Nanobody variants against a Nevskiaceae acylphosphatase

The chemical problem at this site on acylphosphatase from Nevskiaceae is that greasy and charged groups sit side by side. Its helices and a neighbouring strand present leucine, tryptophan, alanine and threonine among several arginines, and any binder has to deal with that mixture. All structures and binding outcomes here are computational predictions, and none has been measured.

Target sequence: MSKSYRFVVTGRVQGVFFRRATQQRALQAGLDGWVRNRTDGAVEGRVCAADAAALDAFRTWLLRGPDRAQVQALQWEDCEDHLEPGFEVRG

Starting nanobody (VHH): QVQLVESGGGLVQPGGSLRLSCAASGFTLSDSLMTWVRQAPGKGPEWIAVIWRRVSDTRTDSTKGRFTISRDNAKNTLYLQMTSLKPEDTALYYCAKLDAVSLGLEYRGPGTQVTVSS

Backbone model:
Amino acid sequence: MSKSYRFVVTGRVQGVFFRRATQQRALQAGLDGWVRNRTDGAVEGRVCAADAAALDAFRTWLLRGPDRAQVQALQWEDCEDHLEPGFEVRG
Amino acid sequence: QVQLVESGGGLVQPGGSLRLSCAASGFTLSDSLMTWVRQAPGKGPEWIAVIWRRVSDTRTDSTKGRFTISRDNAKNTLYLQMTSLKPEDTALYYCAKLDAVSLGLEYRGPGTQVTVSS
């Protein structure tokens, strides 16, 4: 059974290729969802998979982000969203 | 010559608290992706919490927020503060350094046993 999560990453996370790196990592791991920049400077999104280990690894990757990112906080919460296949960069 | 040595485990009653320590040598903790993992009998390993630089992520029973990872860079020591302990928290707890690229366990300690029983 698939599980869905919402995430919010704060810190120096915009303008550092965070969304594209997130998409690449998610696609490589077979995860569905999306990621976008928020107007307050955060990066947010949704992620879904049946593989709990893949979700755990993705969560760990978000804590670090791409090389130029400086993550200060990660919020990770269960959600009930139904996500379409694939991982999309939104706004 | 990387070495991780855990301490602070033991027998504690339900509702109690423990602070686990992980003394690191051979590398700098503040530059490393570190985690606490627990292994209970008959279960797979469970990642409790992860810390990177100034950010941490606690994964054990996230709805209750009972465990907190931290470190003291001057002592090169990692901590796990555990509160409101329950019998199901009984496990071997070990700290580990994650590989920055693969995110797999690169080094781990021998662990410290935590037993929660009345």
């Amino acid at each position: 059974m698939s599980k869905s999560y919402r995430f919010v990453v704060t810190g120096r996370v915009q303008g550092v290729f965070f969304r594209r790196a997130t998409q690449q990592r998610a696609l490589q791991a077979g995860l569905d969802g999306w990621v976008r920049n928020r107007t307050d400077g955060a990066v947010e999104g949704r992620v879904c998979a049946a593989d709990a280990a893949a979700l755990d690894a993705f969560r760990t990757w978000l804590l670090r982000g791409p090389d130029r990112a400086q993550v200060q906080a990660l919020q990770w919460e269960d959600c009930e969203d139904h996500l379409e296949p694939g991982f999309e960069v939104r706004g | 010559q990387v070495q991780l040595v855990e301490s602070g485990g033991g027998l504690v009653q339900p509702g109690g608290s423990l602070r686990l320590s992980c003394a690191a040598s051979g590398f700098t903790l503040s530059d490393s992706l570190m985690t606490w993992v627990r292994q209970a009998p008959g279960k797979g390993p469970e990642w409790i919490a992860v810390i990177w630089r100034r950010v941490s992520d606690t994964r054990t029973d996230s709805t209750k927020g009972r465990f907190t990872i931290s470190r003291d860079n001057a002592k090169n020591t990692l901590y796990l503060q555990m509160t409101s302990l329950k019998p199901e928290d009984t496990a071997l707890y070990y700290c580990a350094k994650l590989d920055a690229v693969s995110l797999g366990l690169e080094y781990r300690g021998p662990g410290t046993q935590v037993t929660v029983s009345s």

Numbering runs sequentially along each chain and follows no antibody scheme. Every mutation is in the binder, and each trial is compared with the current lead, initially the starting nanobody. Both chains have an R59, so I always say which is meant.

Trial 1. W to E at position 52, D to E at position 57 and R to N at position 59, all in CDR2, together underperform in silico. In the current lead, W52 rests against target L63 and R64, and D57 forms a salt bridge with target R59. Binder R59 hydrogen-bonds to target T60 and the backbone of target D56. The variant has no reliable pose. Losing the large aromatic surface is a plausible cost, but the three effects cannot be separated.

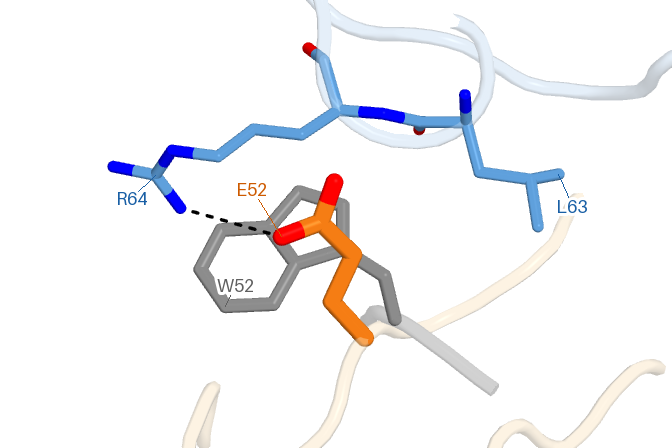
W to E at position 52, with the old side chain in gray, the new one in orange, and target L63 and R64 in blue. Here and below, any dashes link polar atoms that lie close in one sampled model; some don't hold up in repeat predictions, and the text doesn't count them.

Trial 2. With L to I at position 33, R to Y at position 54 and R to H at position 59, predicted affinity falls. Beforehand, L33 in CDR1 lies against target T60, while binder R54 only grazes target Q70. Histidine may be too short to keep the hydrogen bonds of binder R59, though there is no dependable model of this complex to check.

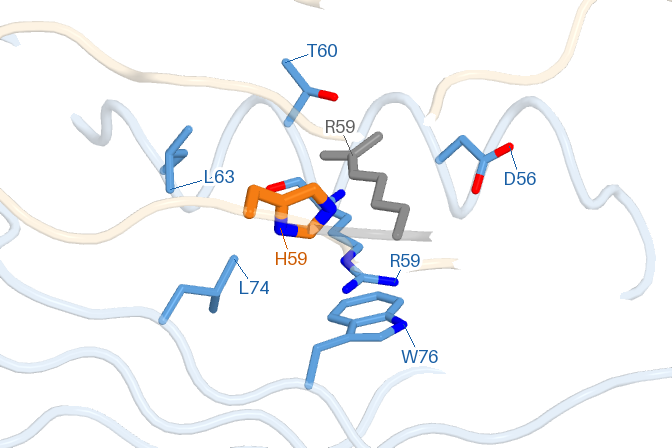
R to H at position 59, overlaid on the earlier pose, with target residues including D56, R59 and T60.

Trial 3. Combining V to A at position 55, D to Y at position 57 and L to P at position 103 lowers predicted affinity. In the current lead, V55 touches target L63, V71, Q72 and A73, and L103 in CDR3 covers target T60 and W61. The new contacts are uncertain, but the mutations shrink two nonpolar side chains and remove the salt-bridging acid, and any of these could matter.

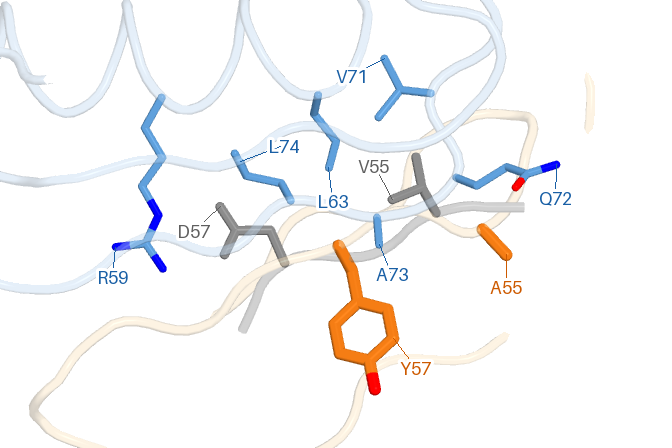
V to A at position 55 and D to Y at position 57, overlaid on the earlier pose near target R59, L63 and V71 to L74.

Trial 4. The variant with I to M at position 51, R to Y at position 59 and L to E at position 103 underperforms in silico. Binder I51 has only marginal contact with target L63, whereas the other two original residues both meet target T60. A carboxylate in place of leucine and the loss of the arginine are both suspects, but the variant cannot be placed with confidence.

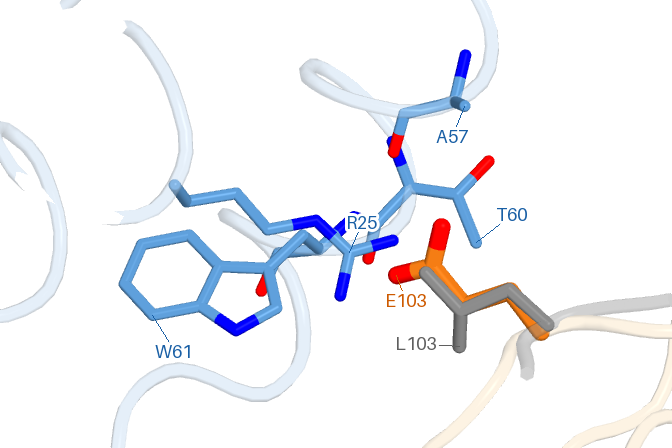
L to E at position 103, overlaid on the earlier pose beside target R25, A57, T60 and W61.

Trial 5. With S to R at position 30, R to E at position 54 and V to I at position 55, predicted affinity rises sharply. Position 30 has no steady target contact before or after, and position 54 loses its light touch on target Q70. I55 keeps valine's contacts with target L63, V71 and Q72, but not A73. These contacts do not explain the gain, although a less positive CDR2 might suit an arginine-rich site. All three mutations pass into the current lead.

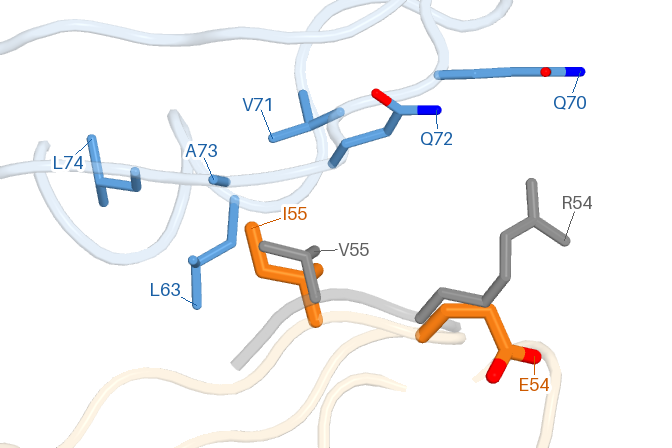
V to I at position 55 and R to E at position 54, with target L63 and Q70 to L74.

Trial 6. D to F at position 57, on its own, underperforms heavily in silico. The aspartate pairs with target R59 and also touches target L63. Phenylalanine could in principle sit against a leucine, but it cannot form a salt bridge, and no trustworthy pose emerges. I infer that the charge pair, the small size or both are important here.

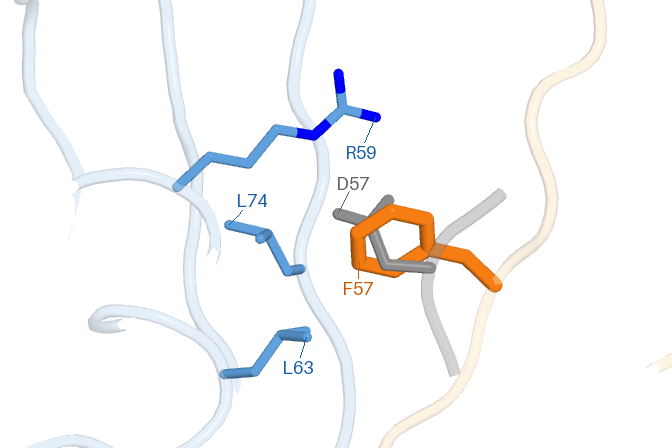
D to F at position 57, overlaid on the earlier pose with target R59, L63 and L74.

Trial 7. Changing L to Q at position 103 makes predicted affinity fall steeply. In the current lead, this leucine nestles against target R25, T60 and W61, while the variant's binding geometry is unresolved. Glutamine is roughly as large but ends in a polar amide, which suggests that this patch prefers a hydrocarbon surface.

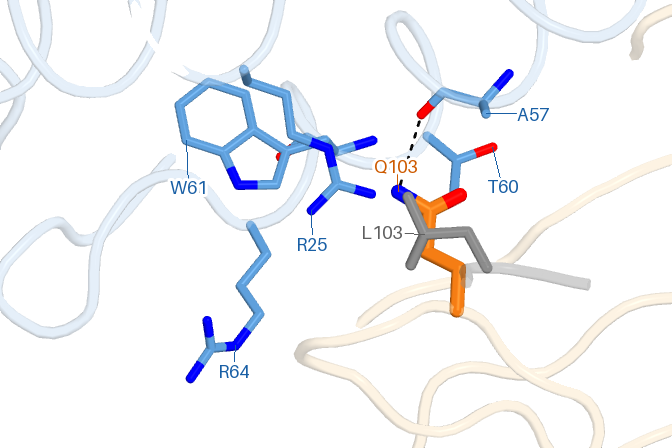
L to Q at position 103, with target R25, A57, T60, W61 and R64.

Trial 8. L to V at position 103 underperforms in silico. Valine keeps target T60 and W61 and picks up A57, but no longer reaches R25. Elsewhere, binder W47 and R59 gain packing against target T60, and binder R59 gains a hydrogen bond to the target D56 backbone. The backbone of binder A100, however, loses its hydrogen bond to target R64. Staying nonpolar appears to limit the damage, but leucine's extra reach seems to count too.

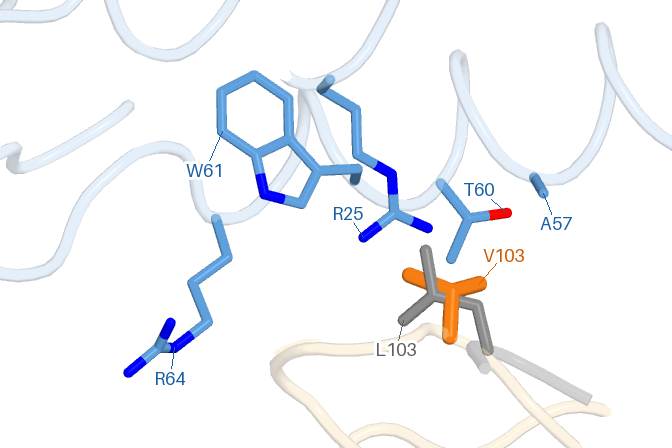
L to V at position 103, beside target R25, A57, T60, W61 and R64.

Trial 9. L to F at position 29 outperforms the current lead in silico. Neither side chain makes steady contact with the target, so the interface offers no direct explanation. The larger ring may help settle CDR1 against the body of the nanobody, but that is conjecture. F29 is carried forward.

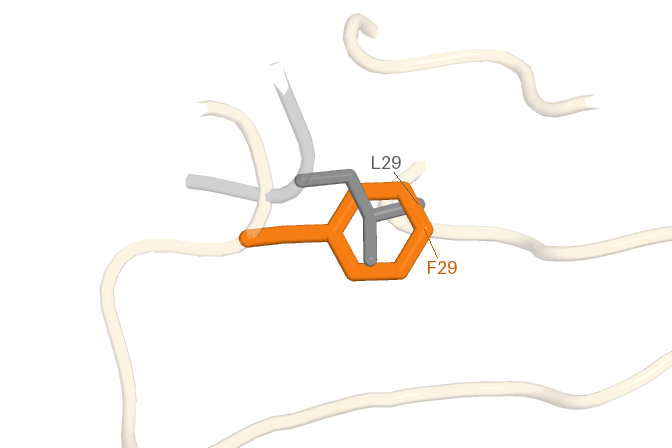
L to F at position 29, with no target residue near enough to draw.

Trial 10. After S to E at position 102, predicted affinity falls. This CDR3 serine brushes target R25 and A57, and the glutamate brushes only R25, without forming a salt bridge. It may pay a price for shedding some water while getting little back from the nearby arginine.

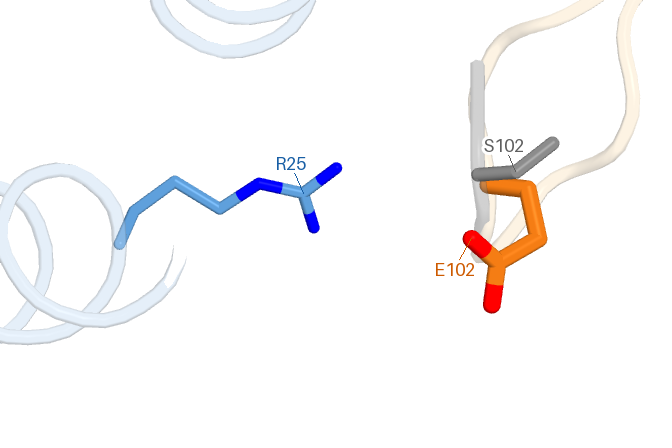
S to E at position 102, next to target R25.

Trial 11. L to I at position 105 leaves predicted affinity about level. This CDR3 position has no persistent target contact with either residue, so it is reasonable that exchanging two nonpolar isomers does little. The current lead keeps L105.

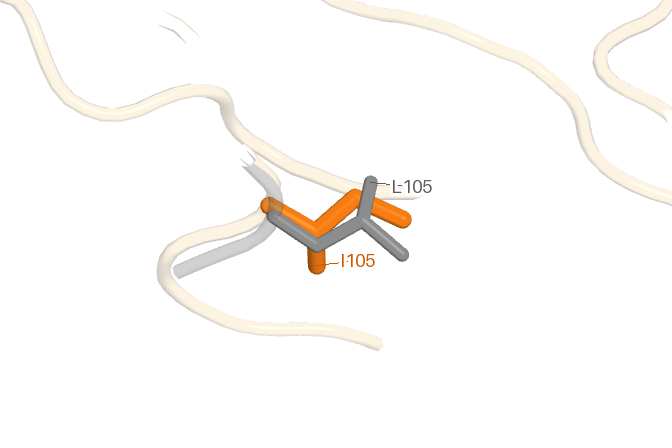
L to I at position 105, where no target residue is close enough to be shown.

Trial 12. W to D at position 52 underperforms by a wide margin in silico. Aspartate still touches target L63 and R64 and even adds a salt bridge to R64, which also gains a hydrogen bond from the binder's D31 backbone. But binder R53 now sits near the like charge of target R64. CDR3 also loses two backbone hydrogen bonds, from A100 to target R64 and from V101 to target R25, along with the contact of L103 with target R25. Apparently the new charge pair cannot replace tryptophan's broad surface and the arrangement it supports.

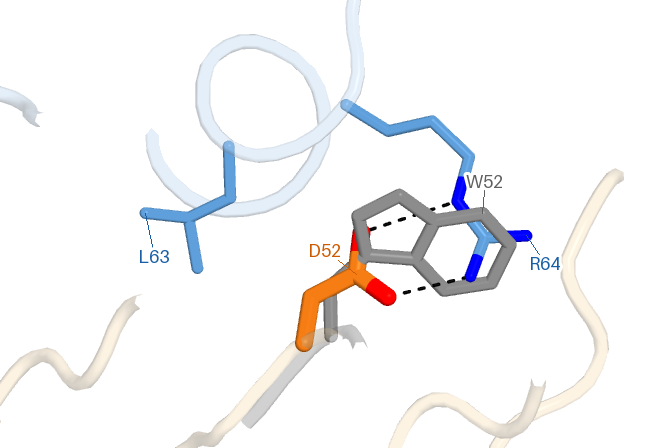
W to D at position 52, with target L63 and R64.

Trial 13. Together, I to V at position 55, L to H at position 98 and V to A at position 101 raise predicted affinity. Position 55, back to its starting valine, touches target L63 and Q72 just as isoleucine does in the current lead. Position 98 still skims target T60, and position 101 still hydrogen-bonds to target R25 through its backbone, which needs no particular side chain. The unchanged contacts neither explain the gain nor single out a mutation. All three are kept.

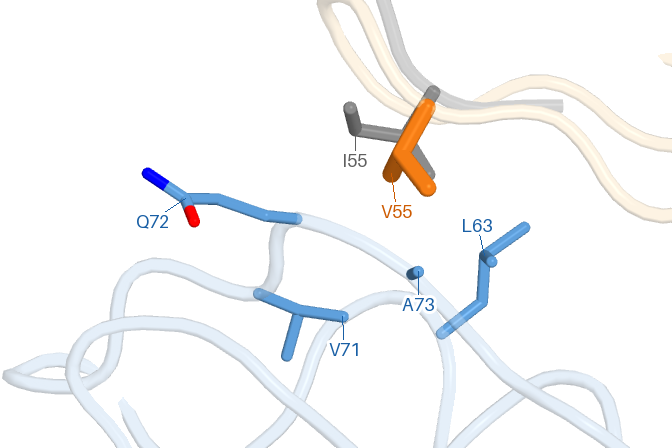
I to V at position 55, with target L63, V71, Q72 and A73.

Trial 14. With L to E at position 103 as the only mutation, predicted affinity drops sharply. Leucine here contacts target R25, A57, T60 and W61. Glutamate keeps the last three and forms salt bridges with target R25 and R64, which looks attractive on paper. The likely trouble is the cost of pulling a charge out of water and onto a largely nonpolar patch, a reading that agrees with the glutamine result.

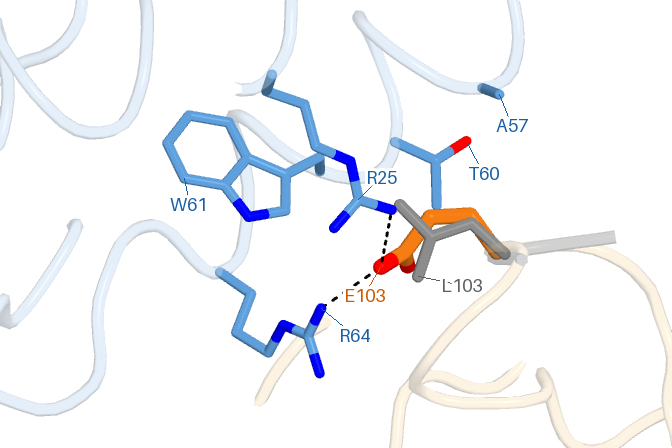
L to E at position 103, among target R25, A57, T60, W61 and R64.

Trial 15. The set of L to H at position 33, S to K at position 56 and D to G at position 57 strongly underperforms in silico. It replaces the leucine against target T60, adds a positive charge where serine lightly touches target L63, and removes the salt bridge to target R59. No reliable pose is available. Losing D57 could be enough, given trial 6, but the other mutations may contribute.

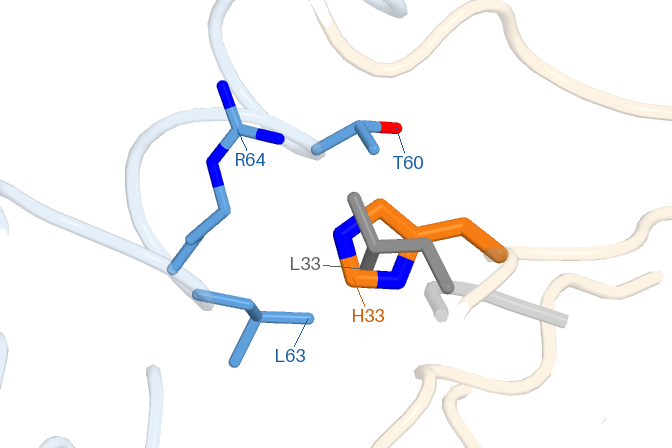
L to H at position 33, with target T60, L63 and R64.

Trial 16. H to S at position 98 brings a large fall in predicted affinity. Histidine's faint contact with target T60 disappears, while binder V55 gains a contact with target V71. Such small shifts hardly account for the result. Since leucine and histidine have both served in leads, a bulkier side chain here may help hold CDR3 in shape.

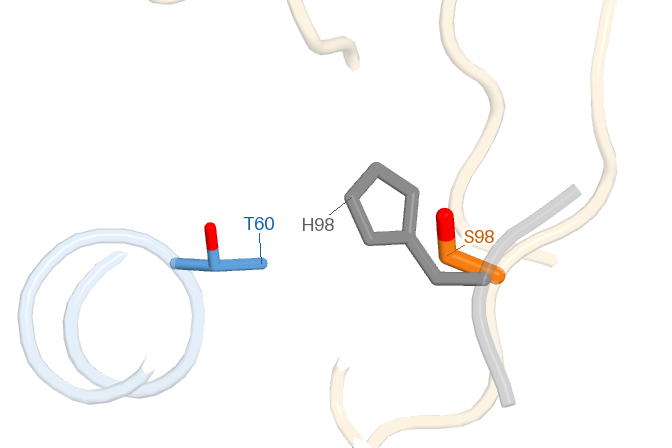
H to S at position 98, near target T60.

Trial 17. Making L to D at position 33, T to Q at position 58 and R to E at position 59 gives a variant that greatly underperforms in silico. In the current lead, L33 touches target T60 and the T58 backbone hydrogen-bonds to target R59. Binder R59 lies against target R59 despite their like charges, and hydrogen-bonds to target T60. Reversing that charge might seem helpful, but the variant has no credible pose. Disturbing two partners of target T60 may outweigh any benefit, though no single mutation can be blamed.

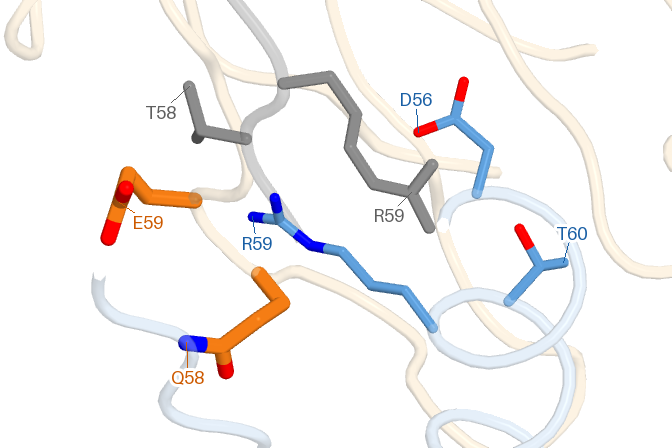
R to E at position 59 and T to Q at position 58, overlaid on the earlier pose with target D56, R59 and T60.

The best design overall is the one from trial 13, which far outperforms the start in silico and has a confidently modelled interface. It differs from the start in carrying F29, R30, E54, H98 and A101.

Final sequence: QVQLVESGGGLVQPGGSLRLSCAASGFTFRDSLMTWVRQAPGKGPEWIAVIWREVSDTRTDSTKGRFTISRDNAKNTLYLQMTSLKPEDTALYYCAKHDAASLGLEYRGPGTQVTVSS

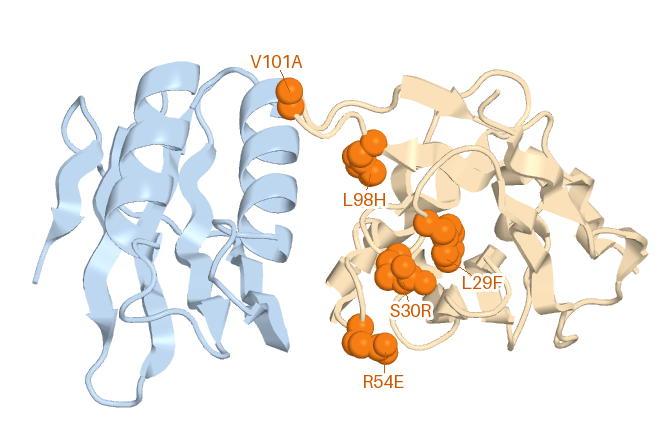
The final complex, with the target in pale blue, the binder in pale orange and the side chains that differ from the start as orange spheres.

The predictions favor nonpolar cover for the target's helical surface, backed by specific polar contacts. The clearest preferences are leucine at binder position 103, against target R25, A57, T60 and W61; tryptophan at 52, against target L63 and R64; and aspartate at 57, paired with target R59. Binder L33 adds packing at target T60, and binder V50 and V55 at target L63, with isoleucine also workable at 55. The binder backbone at 58, 100 and 101 hydrogen-bonds to target R59, R64 and R25 respectively, so loop shape probably matters as well. Phenylalanine is favored over leucine at 29, and histidine over serine at 98, despite little or no target contact.

The predictions disfavor polar or shorter side chains at 103, replacing D57, and adding acids at 52, 102 or 103 just because a target arginine is close. At 52 and 103, predicted affinity falls sharply even when the new salt bridges form. They also lean toward keeping binder L33 and R59, though that evidence comes only from combined mutations.